# Designing a minibinder for TagF

The target is the type VI secretion system-associated protein TagF from Ruegeria.

Target sequence: MTGFFGKLPSHGDFVARSLVSGVRGYLDRWLSQGLALALRDGVPWPQRGARGLLQSPAGPLAILVLPSRDTPGRVFPLTACAMGVSDRQGVDEWADQVFPLLSQAASNGANLEELAANLGPITLPPSATPLDPPLLWSDERQPGHPDSYFSAS

Starting binder: HSLTPEERADRIVEKVIEDVERNPPENLSSDELLDRLFNYMRDDLRETELSDDEKDEVYDILDERFDEFVESIDEEDEDELFEDFKDFMRRR

Predicted structure:
């Protein structure tokens, strides 16, 4: 099951759907301290999103993070997530299924219930050799600790 | 005299209720109520001098009340939904 949190241009403030209890607050804090700042600073963003695995108080989760904004234009990423762990291939397969839906929502807005219904069936495939959170990566960048993701700038 | 975490949670609840009454959504749901609750909580706690532990306590109070509300209600009845939201979030 895939949920989401963040901002999109059809809504005036933060929205979320289909999140396990505790994940919304965790994503808010985690994104606000890192990727949301990078986005506001204009750091170049991976074309098919930032991807990763995090450790939340509710358990580990996979993420796909895209640039976005709310109706007034306040910048904050739109993030999809699924509870669990996998290897890189499993997270990338999940993210590739989520990306067209999340990208459309970030670009054009969405009906939140339709987005939730379309994302919900998309699941994170299990792996016998899962990666160890926390990690971030992109199509062009190997998995690494989130602190080093933007350190080269 | 600063507000306790419980008193602050109560204040956030009243702001959310007032906002929903002034700006009713087209289709009220528990997800819409949670969005509003989160946004008011985020704004209120951001402007306070509470410690991280005290902010976490406010969050835990509101999360517990909201979870009890969700467990108790059928989302198909919008009129009853908001009245029950008010009852559970106001601690009765």
């Amino acid at each position: 099951m895939t949920g989401f949190f963040g901002k999109l241009p059809s809504h005036g403030d933060f929205v979320a759907r289909s999140l396990v209890s505790g994940v919304r607050g965790y994503l808010d804090r985690w994104l606000s301290q890192g990727l949301a700042l990078a986005l506001r600073d204009g750091v170049p963003w991976p074309q098919r999103g930032a991807r990763g695995l995090l450790q939340s108080p509710a358990g580990p989760l996979a993420i796909l993070v895209l640039p976005s904004r709310d109706t007034p234009g306040r910048v904050f990423p739109l993030t999809a997530c699924a509870m669990g762990v996998s290897d890189r291939q499993g997270v990338d397969e999940w993210a590739d299924q989520v990306f067209p839906l999340l990208s459309q929502a970030a670009s054009n807005g969405a009906n939140l219930e339709e987005l939730a219904a379309n994302l919900g069936p998309i699941t994170l495939p299990p792996s016998a050799t899962p990666l160890d959170p926390p990690l971030l990566w992109s199509d062009e960048r190997q998995p690494g600790h989130p602190d080093s993701y933007f350190s080269a700038s | 005299h600063s507000l306790t975490p419980e008193e602050r949670a109560d204040r956030i609840v009243e702001k959310v209720i007032e906002d929903v009454e002034r700006n009713p959504p087209e289709n009220l749901s528990s997800d819409e109520l949670l969005d509003r609750l989160f946004n008011y909580m985020r704004d209120d706690l951001r402007e306070t001098e509470l410690s991280d532990d005290e902010k976490d306590e406010v969050y835990d109070i509101l999360d517990e009340r909201f979870d009890e509300f969700v467990e108790s209600i059928d989302e198909e009845d919008e009129d009853e939904l908001f009245e029950d939201f008010k009852d559970f979030m106001r601690r009765r």

Every structure and binding effect here is a computer prediction, not a measurement.

## Leu34Tyr, Asn39Asp and Asp53Phe

Q: In binder helix 2, Leu34 makes a backbone hydrogen bond with target Arg24, and Asn39 bonds to target Phe14's backbone beside Asp13. Asp53 has no steady contact. True or false: mutating them to Tyr, Asp and Phe, respectively, improves predicted binding.

A: False, it falls sharply, and no reliable pose emerges. Asp39 may repel target Asp13, but no mutation is isolated.

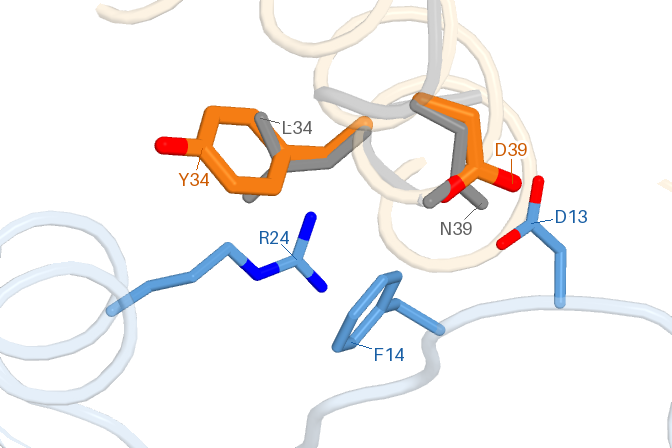
Asn39Asp and Leu34Tyr overlaid on the earlier pose near target Asp13, Phe14 and Arg24, with old side chains gray, new ones orange and target residues blue. Only one of the repeated predictions is pictured each time, with dashes for its possible hydrogen bonds; some don't hold up in repeat predictions, and the text doesn't count them.

## Phe38Gln

Q: Binder Phe38 nestles against target Phe5, Phe14, Arg24 and Asp28. Might Phe38Gln be expected to bind more poorly?

A: Yes, far more poorly. Gln38 keeps only the Arg24 contact, suggesting that this partly hydrophobic patch needs a broad ring.

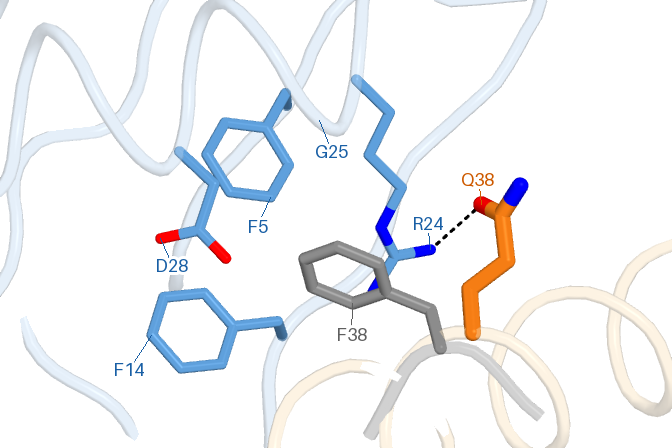
Phe38Gln with target Phe5, Phe14, Arg24 and Asp28.

## Glu76Asp

Q: Binder Glu76 sits in a loop with no steady target contact. What's the verdict on Glu76Asp?

A: Indifferent: no real predicted change. Asp76 keeps the charge and also stays off the target. The starting binder remains the working design.

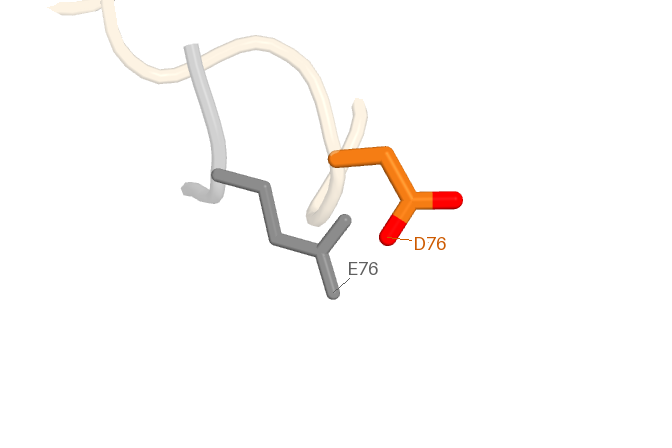
Glu76Asp, with the old binder overlaid on the new pose.

## Asp35Pro

Q: Binder Asp35 touches target Val15, hydrogen-bonds to Ala16's backbone, and forms salt bridges with Arg17 and Arg24. True or false: Asp35Pro is predicted to outperform the working design.

A: False, it underperforms badly, with no dependable pose. Proline removes the carboxylate and may also distort helix 2.

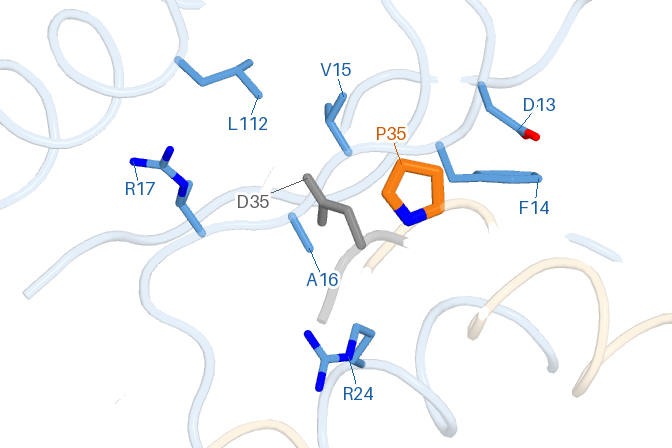
Asp35Pro with target Val15, Ala16, Arg17 and Arg24.

## Asp31Asn, Asp35Glu and Asp67Pro

Q: Binder Asp31 and Asp35 both pair with target Arg17, while Asp67 grazes target Ser21. Might swapping in Asn31, Glu35 and Pro67 weaken predicted binding?

A: Yes, greatly, and the pose becomes uncertain. A lost charge, a longer acid and a proline in helix 3 could each contribute.

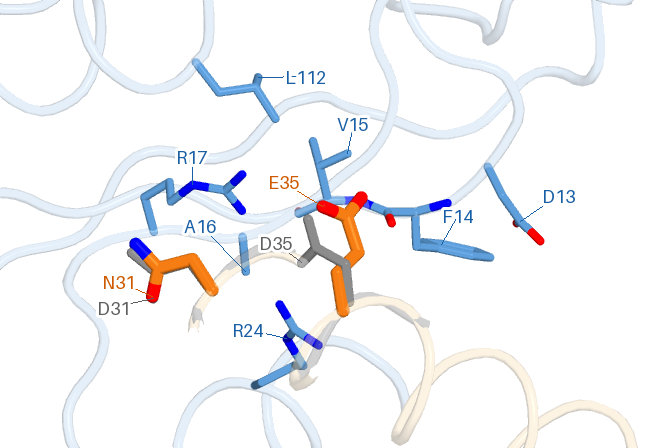
Asp35Glu and Asp31Asn overlaid on the earlier pose near target Ala16 and Arg17.

## Asp35Gln

Q: What's the verdict on Asp35Gln, which puts an amide where the binder's acid meets target Arg17 and Arg24?

A: Unfavorable: much weaker predicted binding, without a settled pose. Glutamine suits helices and can hydrogen-bond, so charge or length probably matters.

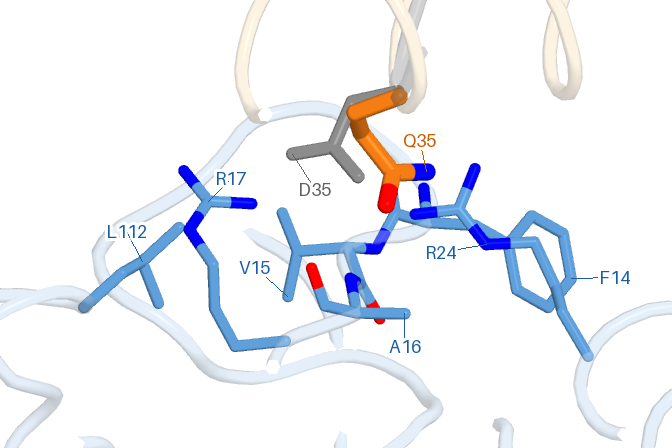
Asp35Gln overlaid on the earlier pose near target Arg17 and Arg24.

## Asp35Ala

Q: True or false: Asp35Ala, trimming the binder side chain that bonds to target Ala16 and Arg17, improves predicted binding.

A: False, it drops steeply, leaving no trustworthy pose. Alanine is small and favors helices, so the missing carboxylate is the likely cause.

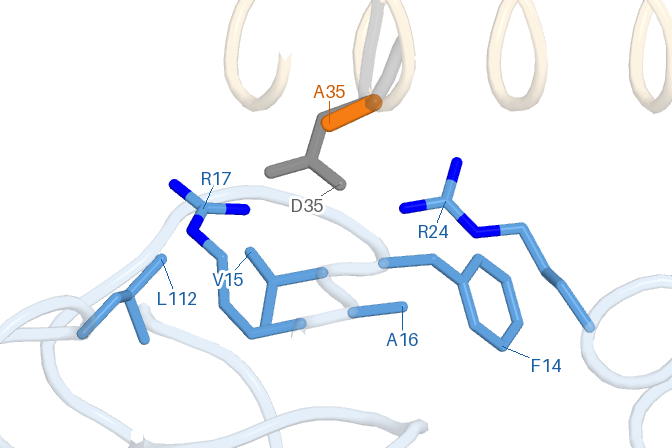
Asp35Ala overlaid on the earlier pose near target Ala16 and Arg17.

## Asp31Arg, Phe38Val and Asp67Lys

Q: Binder Asp31 pairs with target Arg17, Phe38 covers target Phe5 and Phe14, and Asp67 brushes target Ser21. Might Arg31, Val38 and Lys67 together be expected to bind more poorly?

A: Yes, much more poorly, with no clear placement. The variant loses a ring and brings positive charges toward an arginine-rich surface; either could hurt.

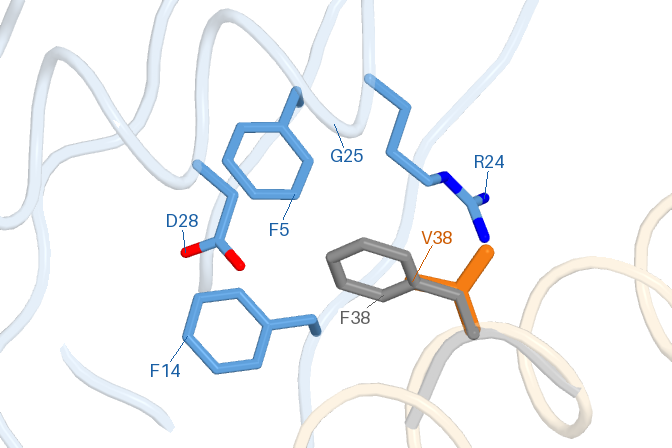
Phe38Val overlaid on the earlier pose near target Phe5 and Phe14.

## Phe38Tyr, Asn39Asp and Arg42Glu

Q: Binder Phe38, Asn39 and Arg42 all touch target Phe14, and Arg42 also bonds to target Asp28 and Ser32. What's the verdict on Tyr38, Asp39 and Glu42 together?

A: Unfavorable: predicted binding is far weaker and the pose unreliable. The new acids may repel target Asp13 and Asp28, though no single mutation can be blamed.

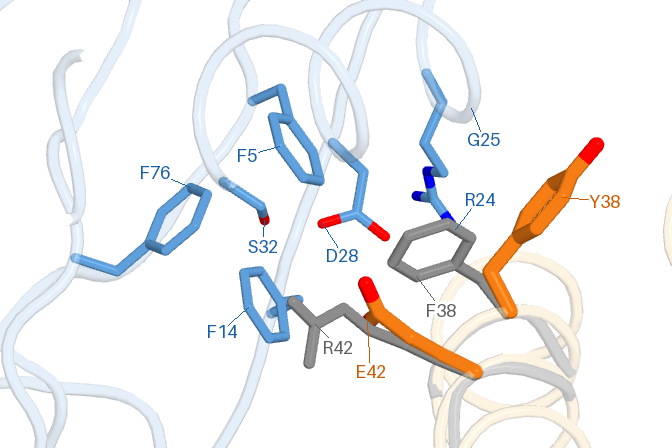
Phe38Tyr and Arg42Glu overlaid on the earlier pose near target Phe14, Asp28 and Ser32.

## Asp44Glu

Q: Binder Asp44, in helix 2, has no steady target contact. True or false: Asp44Glu is predicted to outperform the working design.

A: True, and it becomes the working design. Glu44 makes no steady contact either, but binder Tyr59 now hydrogen-bonds to target Asp28, and binder Asp60 pairs with target Arg29. Binder Asp35 loses target Arg24, and binder Phe38 leaves target Phe5 and Phe14. The effect seems indirect, perhaps reflecting glutamate's greater helix preference.

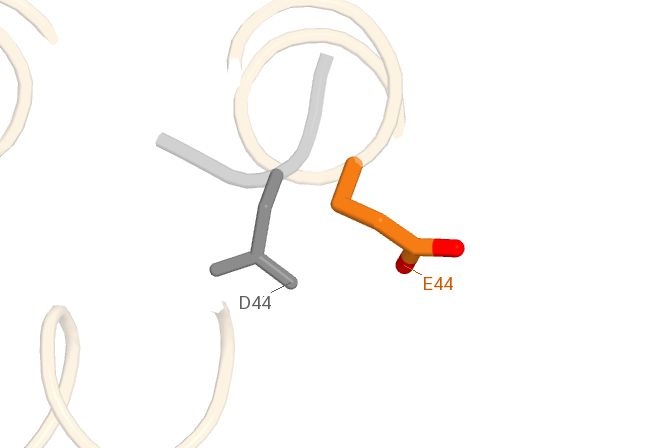
Asp44Glu, with no target residue close enough to draw.

## Phe38Tyr, Tyr40Glu and Phe66Leu

Q: Binder Phe38 and Phe66 rest against target Arg24, while Tyr40 has no steady contact. Might Tyr38, Glu40 and Leu66 together be expected to bind more poorly?

A: No, predicted binding improves, and all three join the working design. Tyr38 and Leu66 still touch target Arg24. Tyr38 gains a hydrogen bond to target Asp28, while binder Tyr59 loses its own. The new bond may help, but credit belongs to the set.

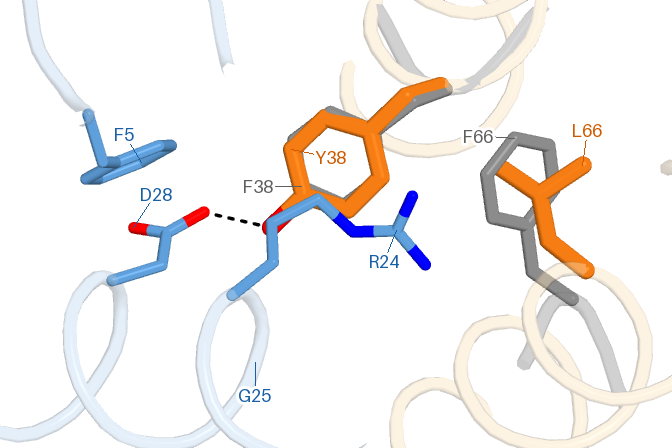
Phe38Tyr and Phe66Leu with target Arg24 and Asp28.

## Arg46Lys

Q: Binder Arg46 lies near the like-charged target Arg74. What's the verdict on Arg46Lys?

A: Indifferent: predicted binding is similar, so Arg46 stays. Lys46 has no steady contact, suggesting that any repulsion costs little.

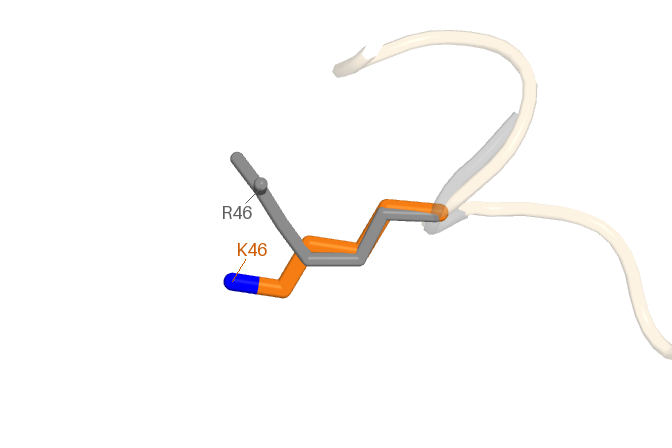
Arg46Lys, with no target residue close enough to draw.

## Asp63Glu, Leu66His and Asp67Glu

Q: In binder helix 3, Asp63 and Asp67 form salt bridges with target Arg24, and Leu66 leans on it. True or false: Glu63, His66 and Glu67 together improve predicted binding.

A: False, it falls far. Glu63 meets target Gly25, Glu67 bonds to target Ser21 and Gly22, and His66 only grazes Arg24. Both bridges vanish, and binder Asp31 and Asp35 lose contacts too. Keeping the charge apparently does not preserve the fit, although histidine may share responsibility.

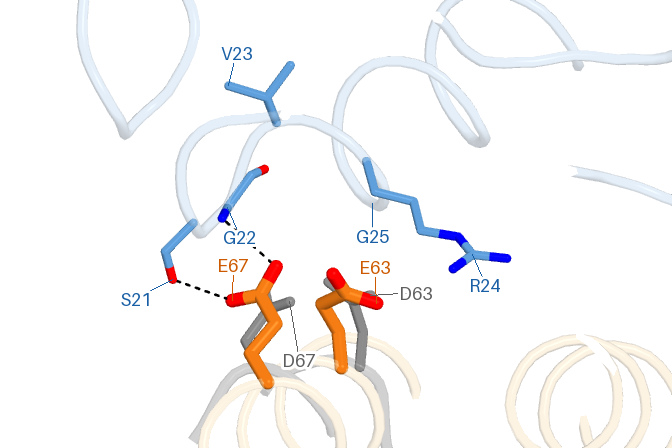
Asp67Glu and Asp63Glu with target Ser21, Gly22, Arg24 and Gly25.

## Ser30Leu

Q: Binder Ser30, early in helix 2, has no steady target contact. Might Ser30Leu be expected to bind more poorly?

A: Yes, far more poorly. Leu30 also stays off the target, yet contacts shift: binder Tyr38 loses its bond to target Asp28, and binder Asp63 and Leu66 release target Arg24, which binder Asp35 regains. The contacts don't explain why leucine causes this.

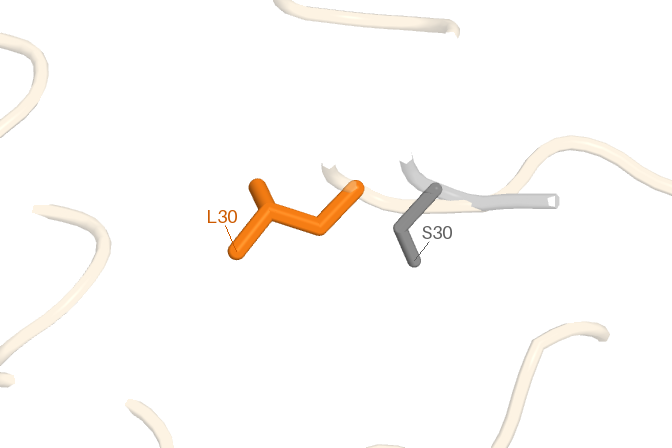
Ser30Leu, with no target residue close enough to draw.

## Ser30Lys, Glu32Asp and Tyr38Phe

Q: Binder Ser30 lacks steady contacts, Glu32 skims target Arg17, and Tyr38 bonds to target Asp28. What's the verdict on Lys30, Asp32 and Phe38 together?

A: Indifferent: predicted binding holds, and the working design stands. Asp32 pairs with target Arg17 but nears target Glu113, and Phe38 regains target Phe5 and Phe14. Either ring seems workable at 38, and serine appears replaceable at 30, at least in this combination.

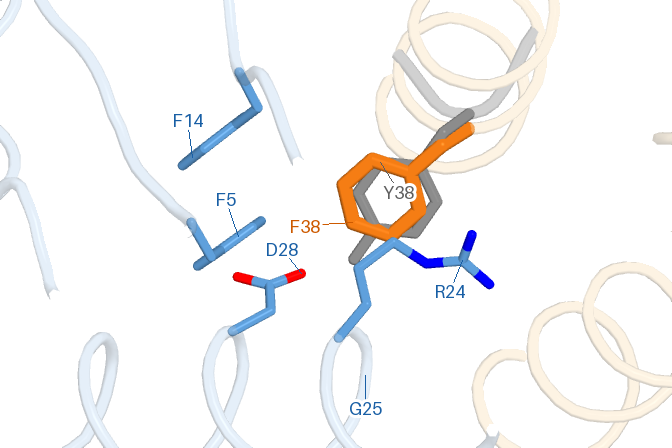
Tyr38Phe with target Phe5, Phe14, Arg24 and Asp28.

## Asp35Val

Q: Binder Asp35 still holds target Val15, Ala16 and Arg17. True or false: Asp35Val is predicted to outperform the working design.

A: False, it underperforms heavily, with no credible pose. Hydrophobic bulk apparently cannot replace the hydrogen bond and salt bridge.

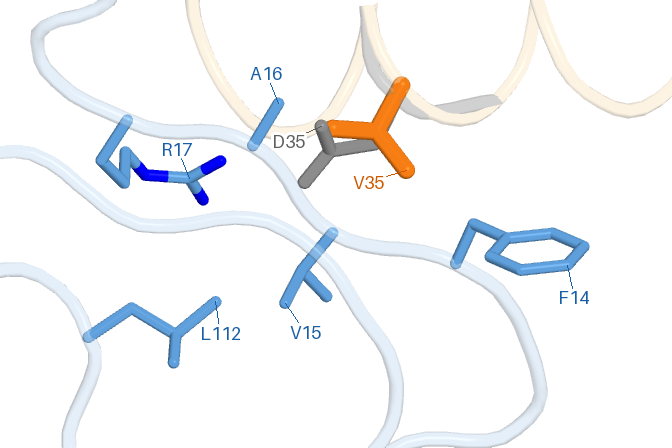
Asp35Val overlaid on the earlier pose near target Val15, Ala16 and Arg17.

## Arg42Ile

Q: Binder Arg42 lies against target Phe14, pairs with Asp28 and hydrogen-bonds to Ser32. Might Arg42Ile be expected to bind more poorly?

A: Yes, by a wide margin. Ile42 keeps none of these contacts, probably because it lacks arginine's reach and charge.

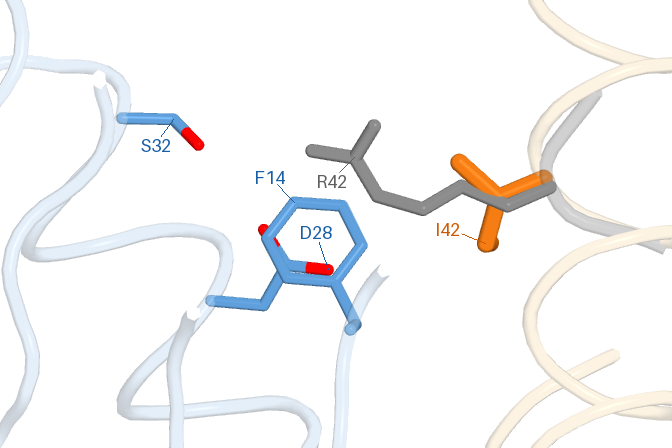
Arg42Ile with target Phe14, Asp28 and Ser32.

## Asp60Asn

Q: Binder Asp60 forms a salt bridge with target Arg29. What's the verdict on Asp60Asn?

A: Indifferent: no real predicted change, so Asp60 stays. Asn60 only brushes Arg29, which binder Tyr59 now touches. The bridge looks dispensable.

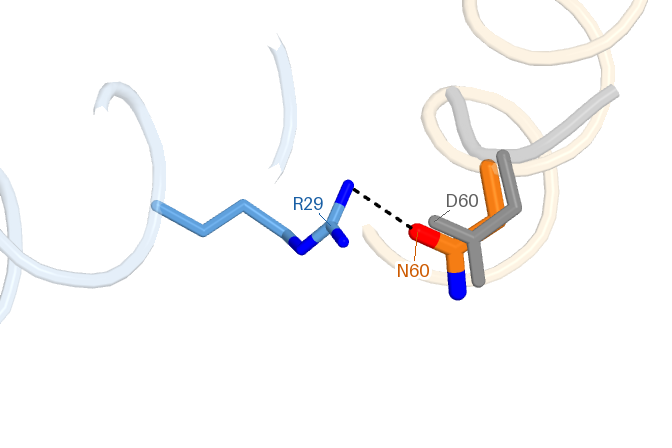
Asp60Asn with target Arg29.

## What TagF wants from a binder

The best design carries Phe38Tyr, Tyr40Glu, Asp44Glu and Phe66Leu. It has a confidently modelled interface and far better predicted binding than the start.

Final binder: HSLTPEERADRIVEKVIEDVERNPPENLSSDELLDRLYNEMRDELRETELSDDEKDEVYDILDERLDEFVESIDEEDEDELFEDFKDFMRRR

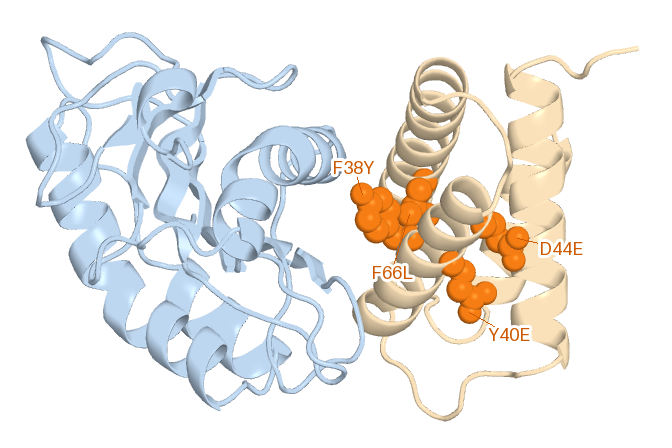
The final complex, with the target pale blue, the binder pale orange and mutated side chains as orange spheres.

The predictions favor three anchors on binder helix 2: aspartate at 35 for target Ala16's backbone and Arg17, an aromatic ring at 38 against target Arg24, and arginine at 42 for target Asp28 and Ser32. Binder Asp31 and Asn39 add contacts, while Asp63, Leu66 and Asp67 on helix 3 surround target Arg24, though these were mutated only in groups.

Binder positions 46, 60 and 76 tolerate conservative swaps. Positions off the interface can still matter, since glutamate is favored at 44 and leucine disfavored at 30. Above all, the predictions argue against removing the short acid at 35, the ring at 38 or the long positive side chain at 42.